# Shaping an antibody Fv against a small phage protein

The target is a phage protein, or possibly one domain of it. The site is mostly helical, with a short loop early in the chain and the C-terminal tail also taking part.

Target sequence: MATQKQVEYVMSLQEQLELEDCEKYTDEQIKAMSHKEVSNVIENYKTSIRNEELYDECMSFGLPNC

Starting antibody Fv: VH: QVQLVQSGAEVKKPGSSVKVSCKASGGILSVFIHSWVRQAPGQGLEWMGWIFPRRRDTNYAQKFQGRVIITADESSNTAYMELNSLKSEDTAVYYCAKELLGEDEDDDGRHYTYTMIWGQGTMVTVSS VL: DIVLTQTPLSLPVSLGDQASISCRSSQSFLYSNGYSSVHWYLQKPGQSPKLLIYKNSLLESGVPDRFSGSGSGTDFTLKISRVEAEDLGVYFCSQALEPFTITFGAGTKLELK

Structure prediction before any mutation:
């Protein structure tokens, strides 16, 4: 099952993404995840953070061909 | 991986409106751009617009500006496309699609987007 | 606005043939950072389009290596080294321009002779 460090990391990523409450996993939900499940959530969140960074870069430059 | 499941087929009269839904599963909809693309029978693909729900940004193809409204509901993880003042030439399959942004490592940070995941499509038939 | 011109519009083949599909972008000059990439989709009869090749030449996961993509500037090509029955359908190229507006080519129908 998820370790306390994994639970804390998921929670921090949810705050970094500024997810709405309805979009977040609760502490209990994360604790119940297998190691594979929680790893997949972490990877998905990190991909989402990168995607938002690329969007903001593209919109701020005005002229990268994106 | 994310799956996009769209609402069912619709038959509409000219002058009415249609609202097609696109529910994401296996990922969070609000943190990616989602496009809407249509395909008239026997025709090619026509991009209609996109939404980035987290940034509250939309962009519509000029052809559809004033007739299309793209929205999202974060609580249901669902995007919507509404097309107003329907005409017979609006008869088409309507797709939602998840876009992925990338950066070309070999160029001067050039950004690109491509349609990674497509919904199954929603047939909208406009007839009198 | 970008126009993507695909040739041919119809490509009749026998199974086992090589196939080559062209996509040409009307964008003669990009912004200061070069030309935009082209992406390729296959739409099989009765299905939604599926990503096949992205960034000109990178194969999407699960796409067999008989597919290849190439191109530079405004000219892009998709090749199939040996056509199989599951390759039949309509191939679309696409290109995006700021802010993420998307254009598709008209499509190339790969069909049996």

Structures and binding changes alike come from computational prediction, not from measurement. Binder residues are marked HC (heavy chain) or LC (light chain), and unmarked residues are the target's. Numbering is sequential along each chain. Each round starts from the baseline, the best design so far.

## CDR-H2, CDR-L3 and their neighbours

Round 1. What do HC F52->G and LC P99->T do? The phenylalanine rests against Y55, while the proline only grazes C66.

Prediction: Predicted affinity falls sharply, and the baseline stays. The variant cannot be placed reliably on the target. Removing a ring beside Y55 is a plausible cause, though the two changes are not separated.

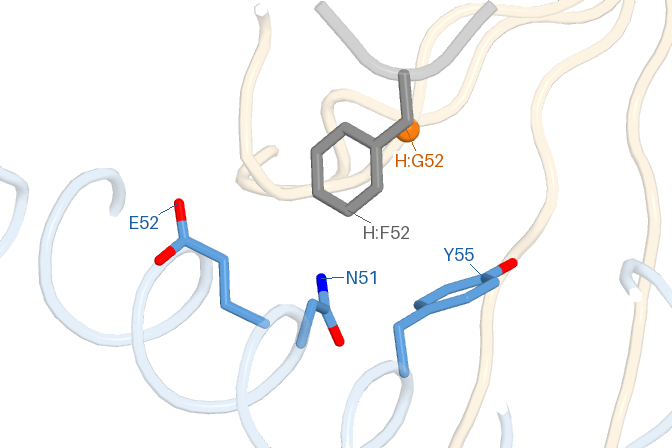
HC F52->G near N51, E52 and Y55, with the old side chain in gray, the new in orange and target residues in blue. The close-ups each come from a single predicted structure, whose polar contacts are dashed; the text goes by what most predictions agree on, which may be fewer bonds.

Round 2. What about HC G109->D with LC E98->Q? The glycine has no lasting contact, and the glutamate lies against P64 and C66.

Prediction: Predicted affinity rises, so both changes carry forward. LC Q98 keeps only P64, HC R54 switches its salt bridge from E23 to E52, and HC Y112 replaces HC H111 against L54. A neutral amide may suit the largely nonpolar tail better than a charge, but either change could be responsible.

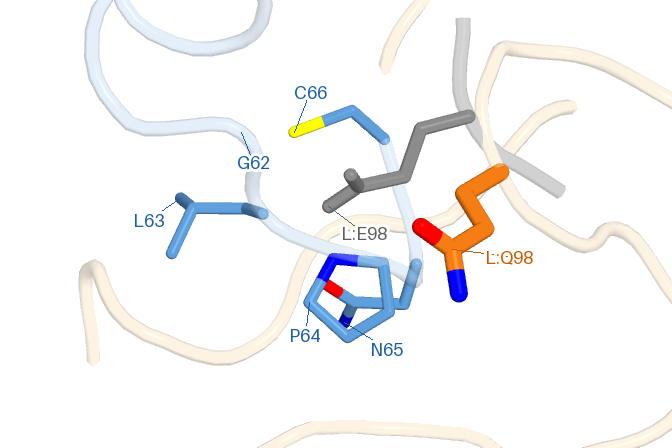
LC E98->Q beside P64, N65 and C66.

Round 3. How do HC G27->Y, HC V31->E, HC F52->L and HC R55->H fare together? The glycine has no regular partner, the valine touches S48, N51 and E52, and the phenylalanine meets Y55. The arginine forms salt bridges with E52 and D56.

Prediction: There is a steep fall in predicted affinity, and nothing is kept. No dependable pose emerges. Adding an acid and removing a positive charge near E52 probably hurts, as may losing the ring.

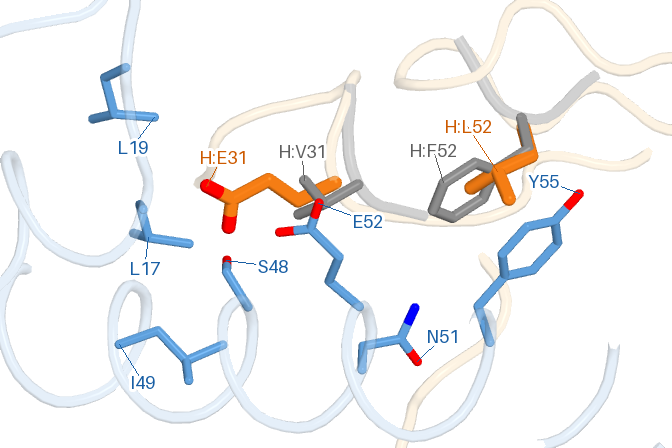
HC V31->E and HC F52->L, laid onto the earlier design's pose, near S48, E52 and Y55.

## The long helix and the heavy-chain loops

Round 4. What follows from HC R55->K and HC H111->L? The arginine pairs with E52 and D56, and the histidine now just brushes N65.

Prediction: Predicted affinity holds about level, leaving the baseline alone. Lysine preserves both salt bridges, and leucine reaches L54, C58, L63 and N65. Contacts lost by HC I28 and HC V31 may offset that gain.

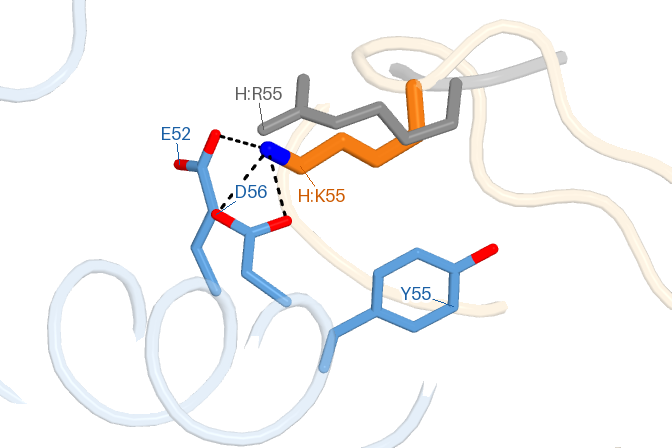
HC R55->K with E52, Y55 and D56.

Round 5. Does HC Y114->S matter? The tyrosine makes only glancing contact with C58 and C66.

Prediction: Predicted affinity rises, and the serine joins the baseline. It has no stable target contact itself, but LC P99 now meets M59. Removing a bulky ring may let nearby loops settle, although the contacts offer no clear explanation.

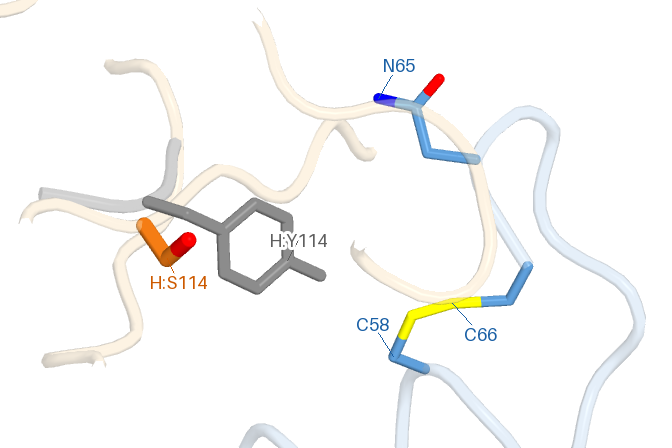
HC Y114->S near C58, N65 and C66.

Round 6. What happens with HC R54->K and HC D104->V? The arginine hydrogen-bonds to the L17 backbone and pairs with E52, while the aspartate has no consistent contact.

Prediction: Predicted affinity is about the same, and neither change is adopted. Lysine keeps the L17 bond and trades E52 for the E18 backbone, apparently an even exchange.

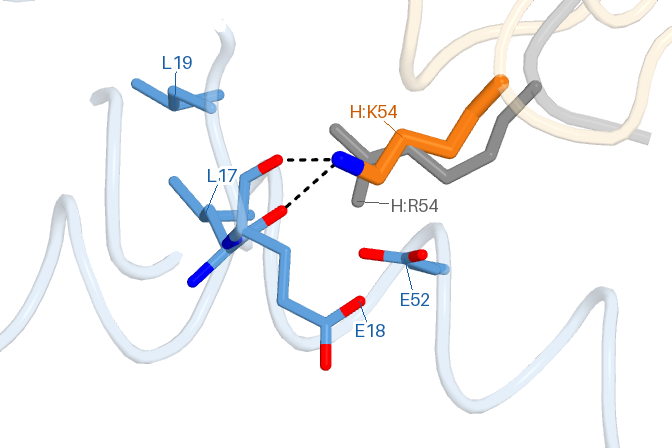
HC R54->K among L17, E18 and E52.

Round 7. What comes of HC F32->L, HC F52->R and HC R110->L? The first ring covers T47, S48 and N51, the second meets Y55, and the arginine has no settled partner.

Prediction: Predicted affinity falls far below the baseline, which stands. Without a trustworthy pose the cause is uncertain, but losing two aromatic faces along the helix is a reasonable guess.

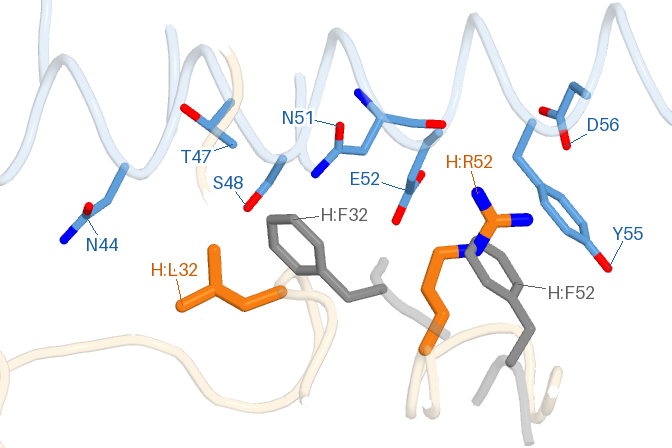
HC F52->R and HC F32->L near T47, S48, N51 and Y55.

Round 8. How about HC D57->L, HC Y112->R and LC L97->R? The aspartate hydrogen-bonds to Y55. The tyrosine does so to E57 while lying against L54, C58 and C66, and the leucine makes no lasting contact.

Prediction: Predicted affinity falls heavily, and the set is dropped. The pose is uncertain. A leucine side chain cannot hydrogen-bond to Y55, and arginine probably replaces the tyrosine's packing poorly.

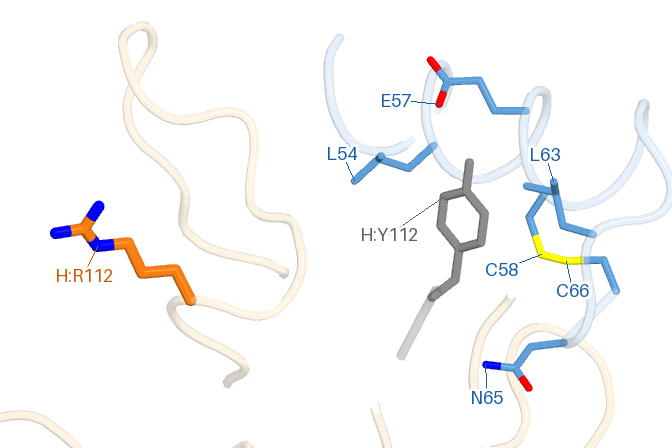
HC Y112->R, laid onto the earlier design's pose, near L54, E57 and C58.

Round 9. What does HC E103->Y do alone? The glutamate touches L54 and forms a salt bridge with R50, but sits near the like-charged E57.

Prediction: Predicted affinity hardly moves, so the glutamate stays. Tyrosine still touches L54, while HC Y112 loses that contact. Relief from repulsion may balance the lost salt bridge.

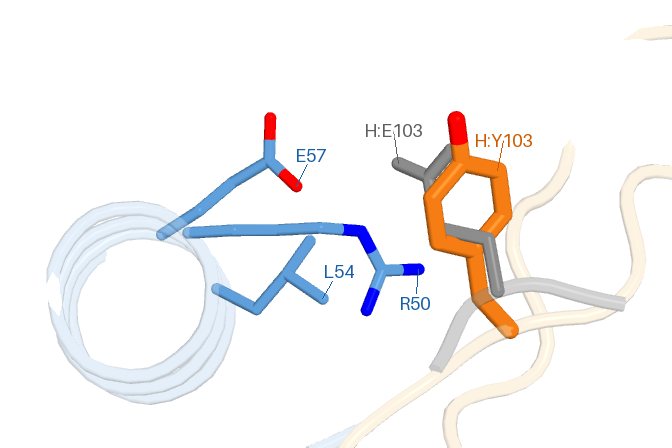
HC E103->Y beside R50, L54 and E57.

## CDR-H1 and the surrounding loops

Round 10. Where do HC V31->L, HC R54->K, HC R55->K and HC G102->D lead? The valine contacts S48, N51 and E52, the arginines between them engage L17, E52, Y55 and D56, and the glycine skims L54.

Prediction: Predicted affinity rises, and all four enter the baseline. HC L31 reaches L17 and L19, the lysines retain the salt bridges, and the aspartate still only skims L54. Better hydrophobic coverage by leucine is a likely contributor, though it is not tested alone.

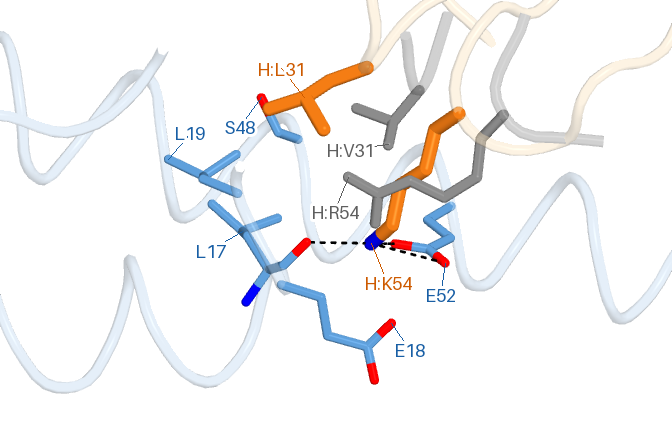
HC V31->L and HC R54->K with L17, L19, S48 and E52.

Round 11. What is the effect of HC L31->W, HC F32->Y and HC F52->L? The leucine sits against L17, L19 and S48, HC F32 against T47, S48 and N51, and HC F52 against Y55.

Prediction: A large fall in predicted affinity leaves the baseline in place. Tryptophan hydrogen-bonds to the L17 backbone, and tyrosine to S48 and the N44 backbone. However, tryptophan misses L19, and HC K54 loses E52. The bulky indole may displace that salt bridge, and HC L52, though still touching Y55, may be a poor substitute for a ring.

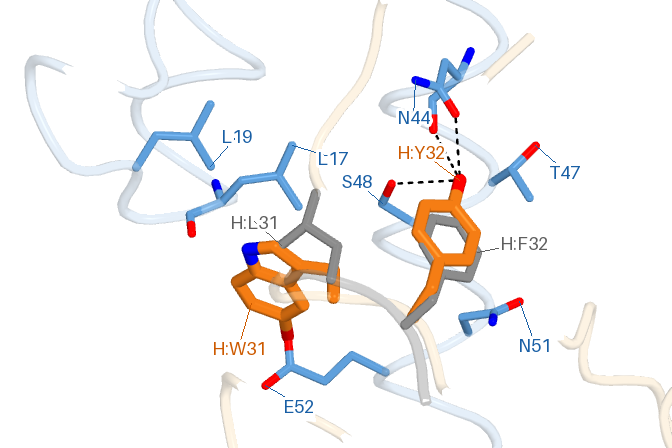
HC L31->W and HC F32->Y near L17, N44, S48 and E52.

Round 12. How do HC S30->R, HC E103->R, LC F100->L and LC I102->A play out? The serine hydrogen-bonds to E23, the glutamate pairs with R50, and the phenylalanine touches Y55 and C58. The isoleucine has no regular contact.

Prediction: Predicted affinity falls, and none is retained. The arginines form salt bridges with E23 and E57, but LC L100 misses C58, HC I28 loses Y45 and HC L31 loses L19. The lost packing may outweigh the new charge pairs.

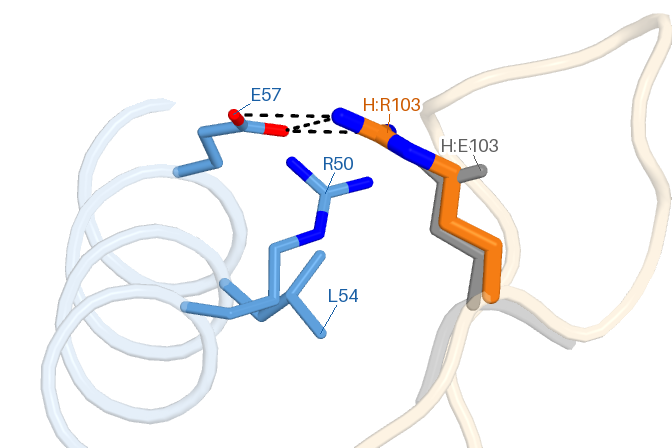
HC E103->R beside R50, L54 and E57.

Round 13. What about HC F32->P, HC I33->N, HC K54->F and LC Y31->E? The phenylalanine covers T47, S48 and N51, the isoleucine meets Y55, the lysine holds L17 and E52, and the tyrosine touches N65.

Prediction: Predicted affinity falls steeply, and the baseline is unchanged. No convincing pose is found. Proline may distort CDR-H1, asparagine offers less hydrophobic surface, and phenylalanine cannot form a salt bridge.

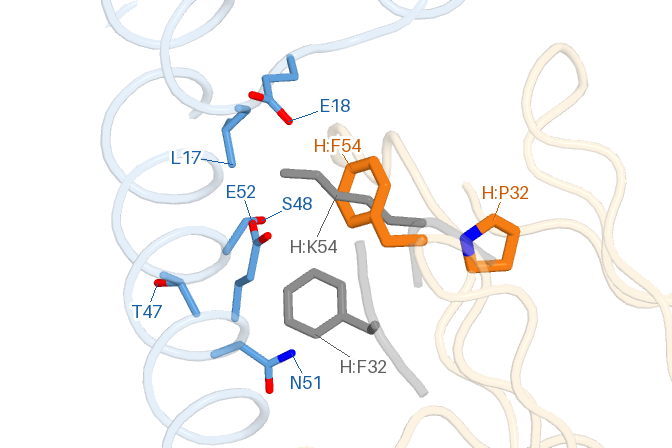
HC K54->F and HC F32->P, laid onto the earlier design's pose, near L17, S48, N51 and E52.

## Y55 and its flanks

Round 14. What do HC F52->Y and HC L101->I bring? Both old residues touch Y55, and the leucine also contacts N51 and L54.

Prediction: Predicted affinity stays roughly even, so the pair is set aside. Both replacements keep their contacts, suggesting that these close chemical relatives are tolerated.

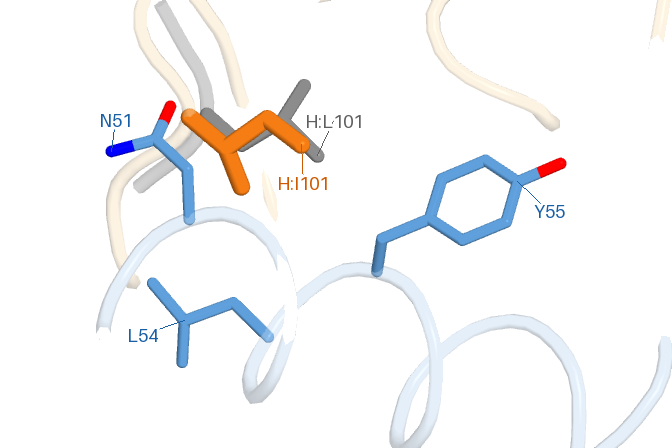
HC L101->I against N51, L54 and Y55.

Round 15. How do HC I28->V, HC F52->Y and LC P99->L fare? The isoleucine lies against L19, E23 and Y45, the phenylalanine against Y55, and the proline against M59.

Prediction: Predicted affinity rises, and all three are kept. Valine gives up Y45, which HC L31 picks up, and tyrosine stays on Y55. LC L99 keeps M59 and adds L63 and a backbone-to-backbone hydrogen bond with C66. Unlike proline, leucine has a backbone NH and more freedom to adjust, which may help it fit the tail, though the credit cannot be assigned to one change.

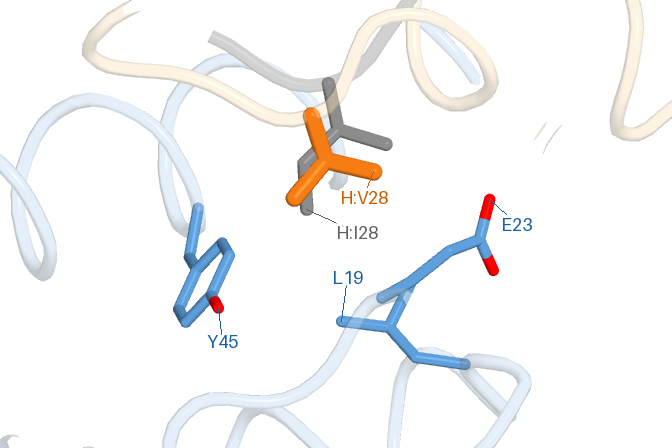
HC I28->V near L19, E23 and Y45.

## The whole interface

The round 15 design is the best overall, with predicted affinity far above the start and a confidently modelled interface. Its HC carries I28->V, V31->L, F52->Y, R54->K, R55->K, G102->D, G109->D and Y114->S, and its LC carries E98->Q and P99->L.

Final sequence: VH: QVQLVQSGAEVKKPGSSVKVSCKASGGVLSLFIHSWVRQAPGQGLEWMGWIYPKKRDTNYAQKFQGRVIITADESSNTAYMELNSLKSEDTAVYYCAKELLDEDEDDDDRHYTSTMIWGQGTMVTVSS VL: DIVLTQTPLSLPVSLGDQASISCRSSQSFLYSNGYSSVHWYLQKPGQSPKLLIYKNSLLESGVPDRFSGSGSGTDFTLKISRVEAEDLGVYFCSQALQLFTITFGAGTKLELK

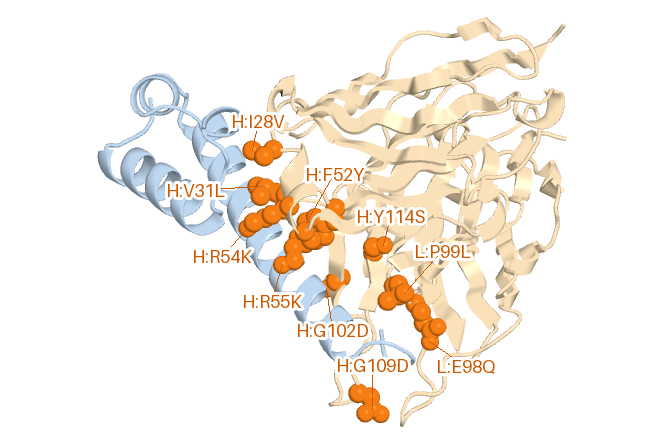
The final complex, with the target in pale blue, the binder in pale orange and side chains that differ from the start as orange spheres.

The predictions favor surrounding Y55 with hydrophobic and aromatic side chains at HC 33, HC 50, HC 52, HC 101 and LC 100, plus a hydrogen bond from HC D57. Along the same helix, they favor rings at HC 32 and HC 112, and lysine or arginine at HC 54 and HC 55 facing the acidic E52 and D56. At the edges, they lean toward leucine at HC 31 for L17 and L19, glutamine at LC 98 and leucine at LC 99 for the tail, and a small serine at HC 114.

They disfavor trading packing for extra polar bonds, and removing the ring at HC 52. Every variant without phenylalanine or tyrosine there shows a large fall in predicted affinity, although each also carries other changes.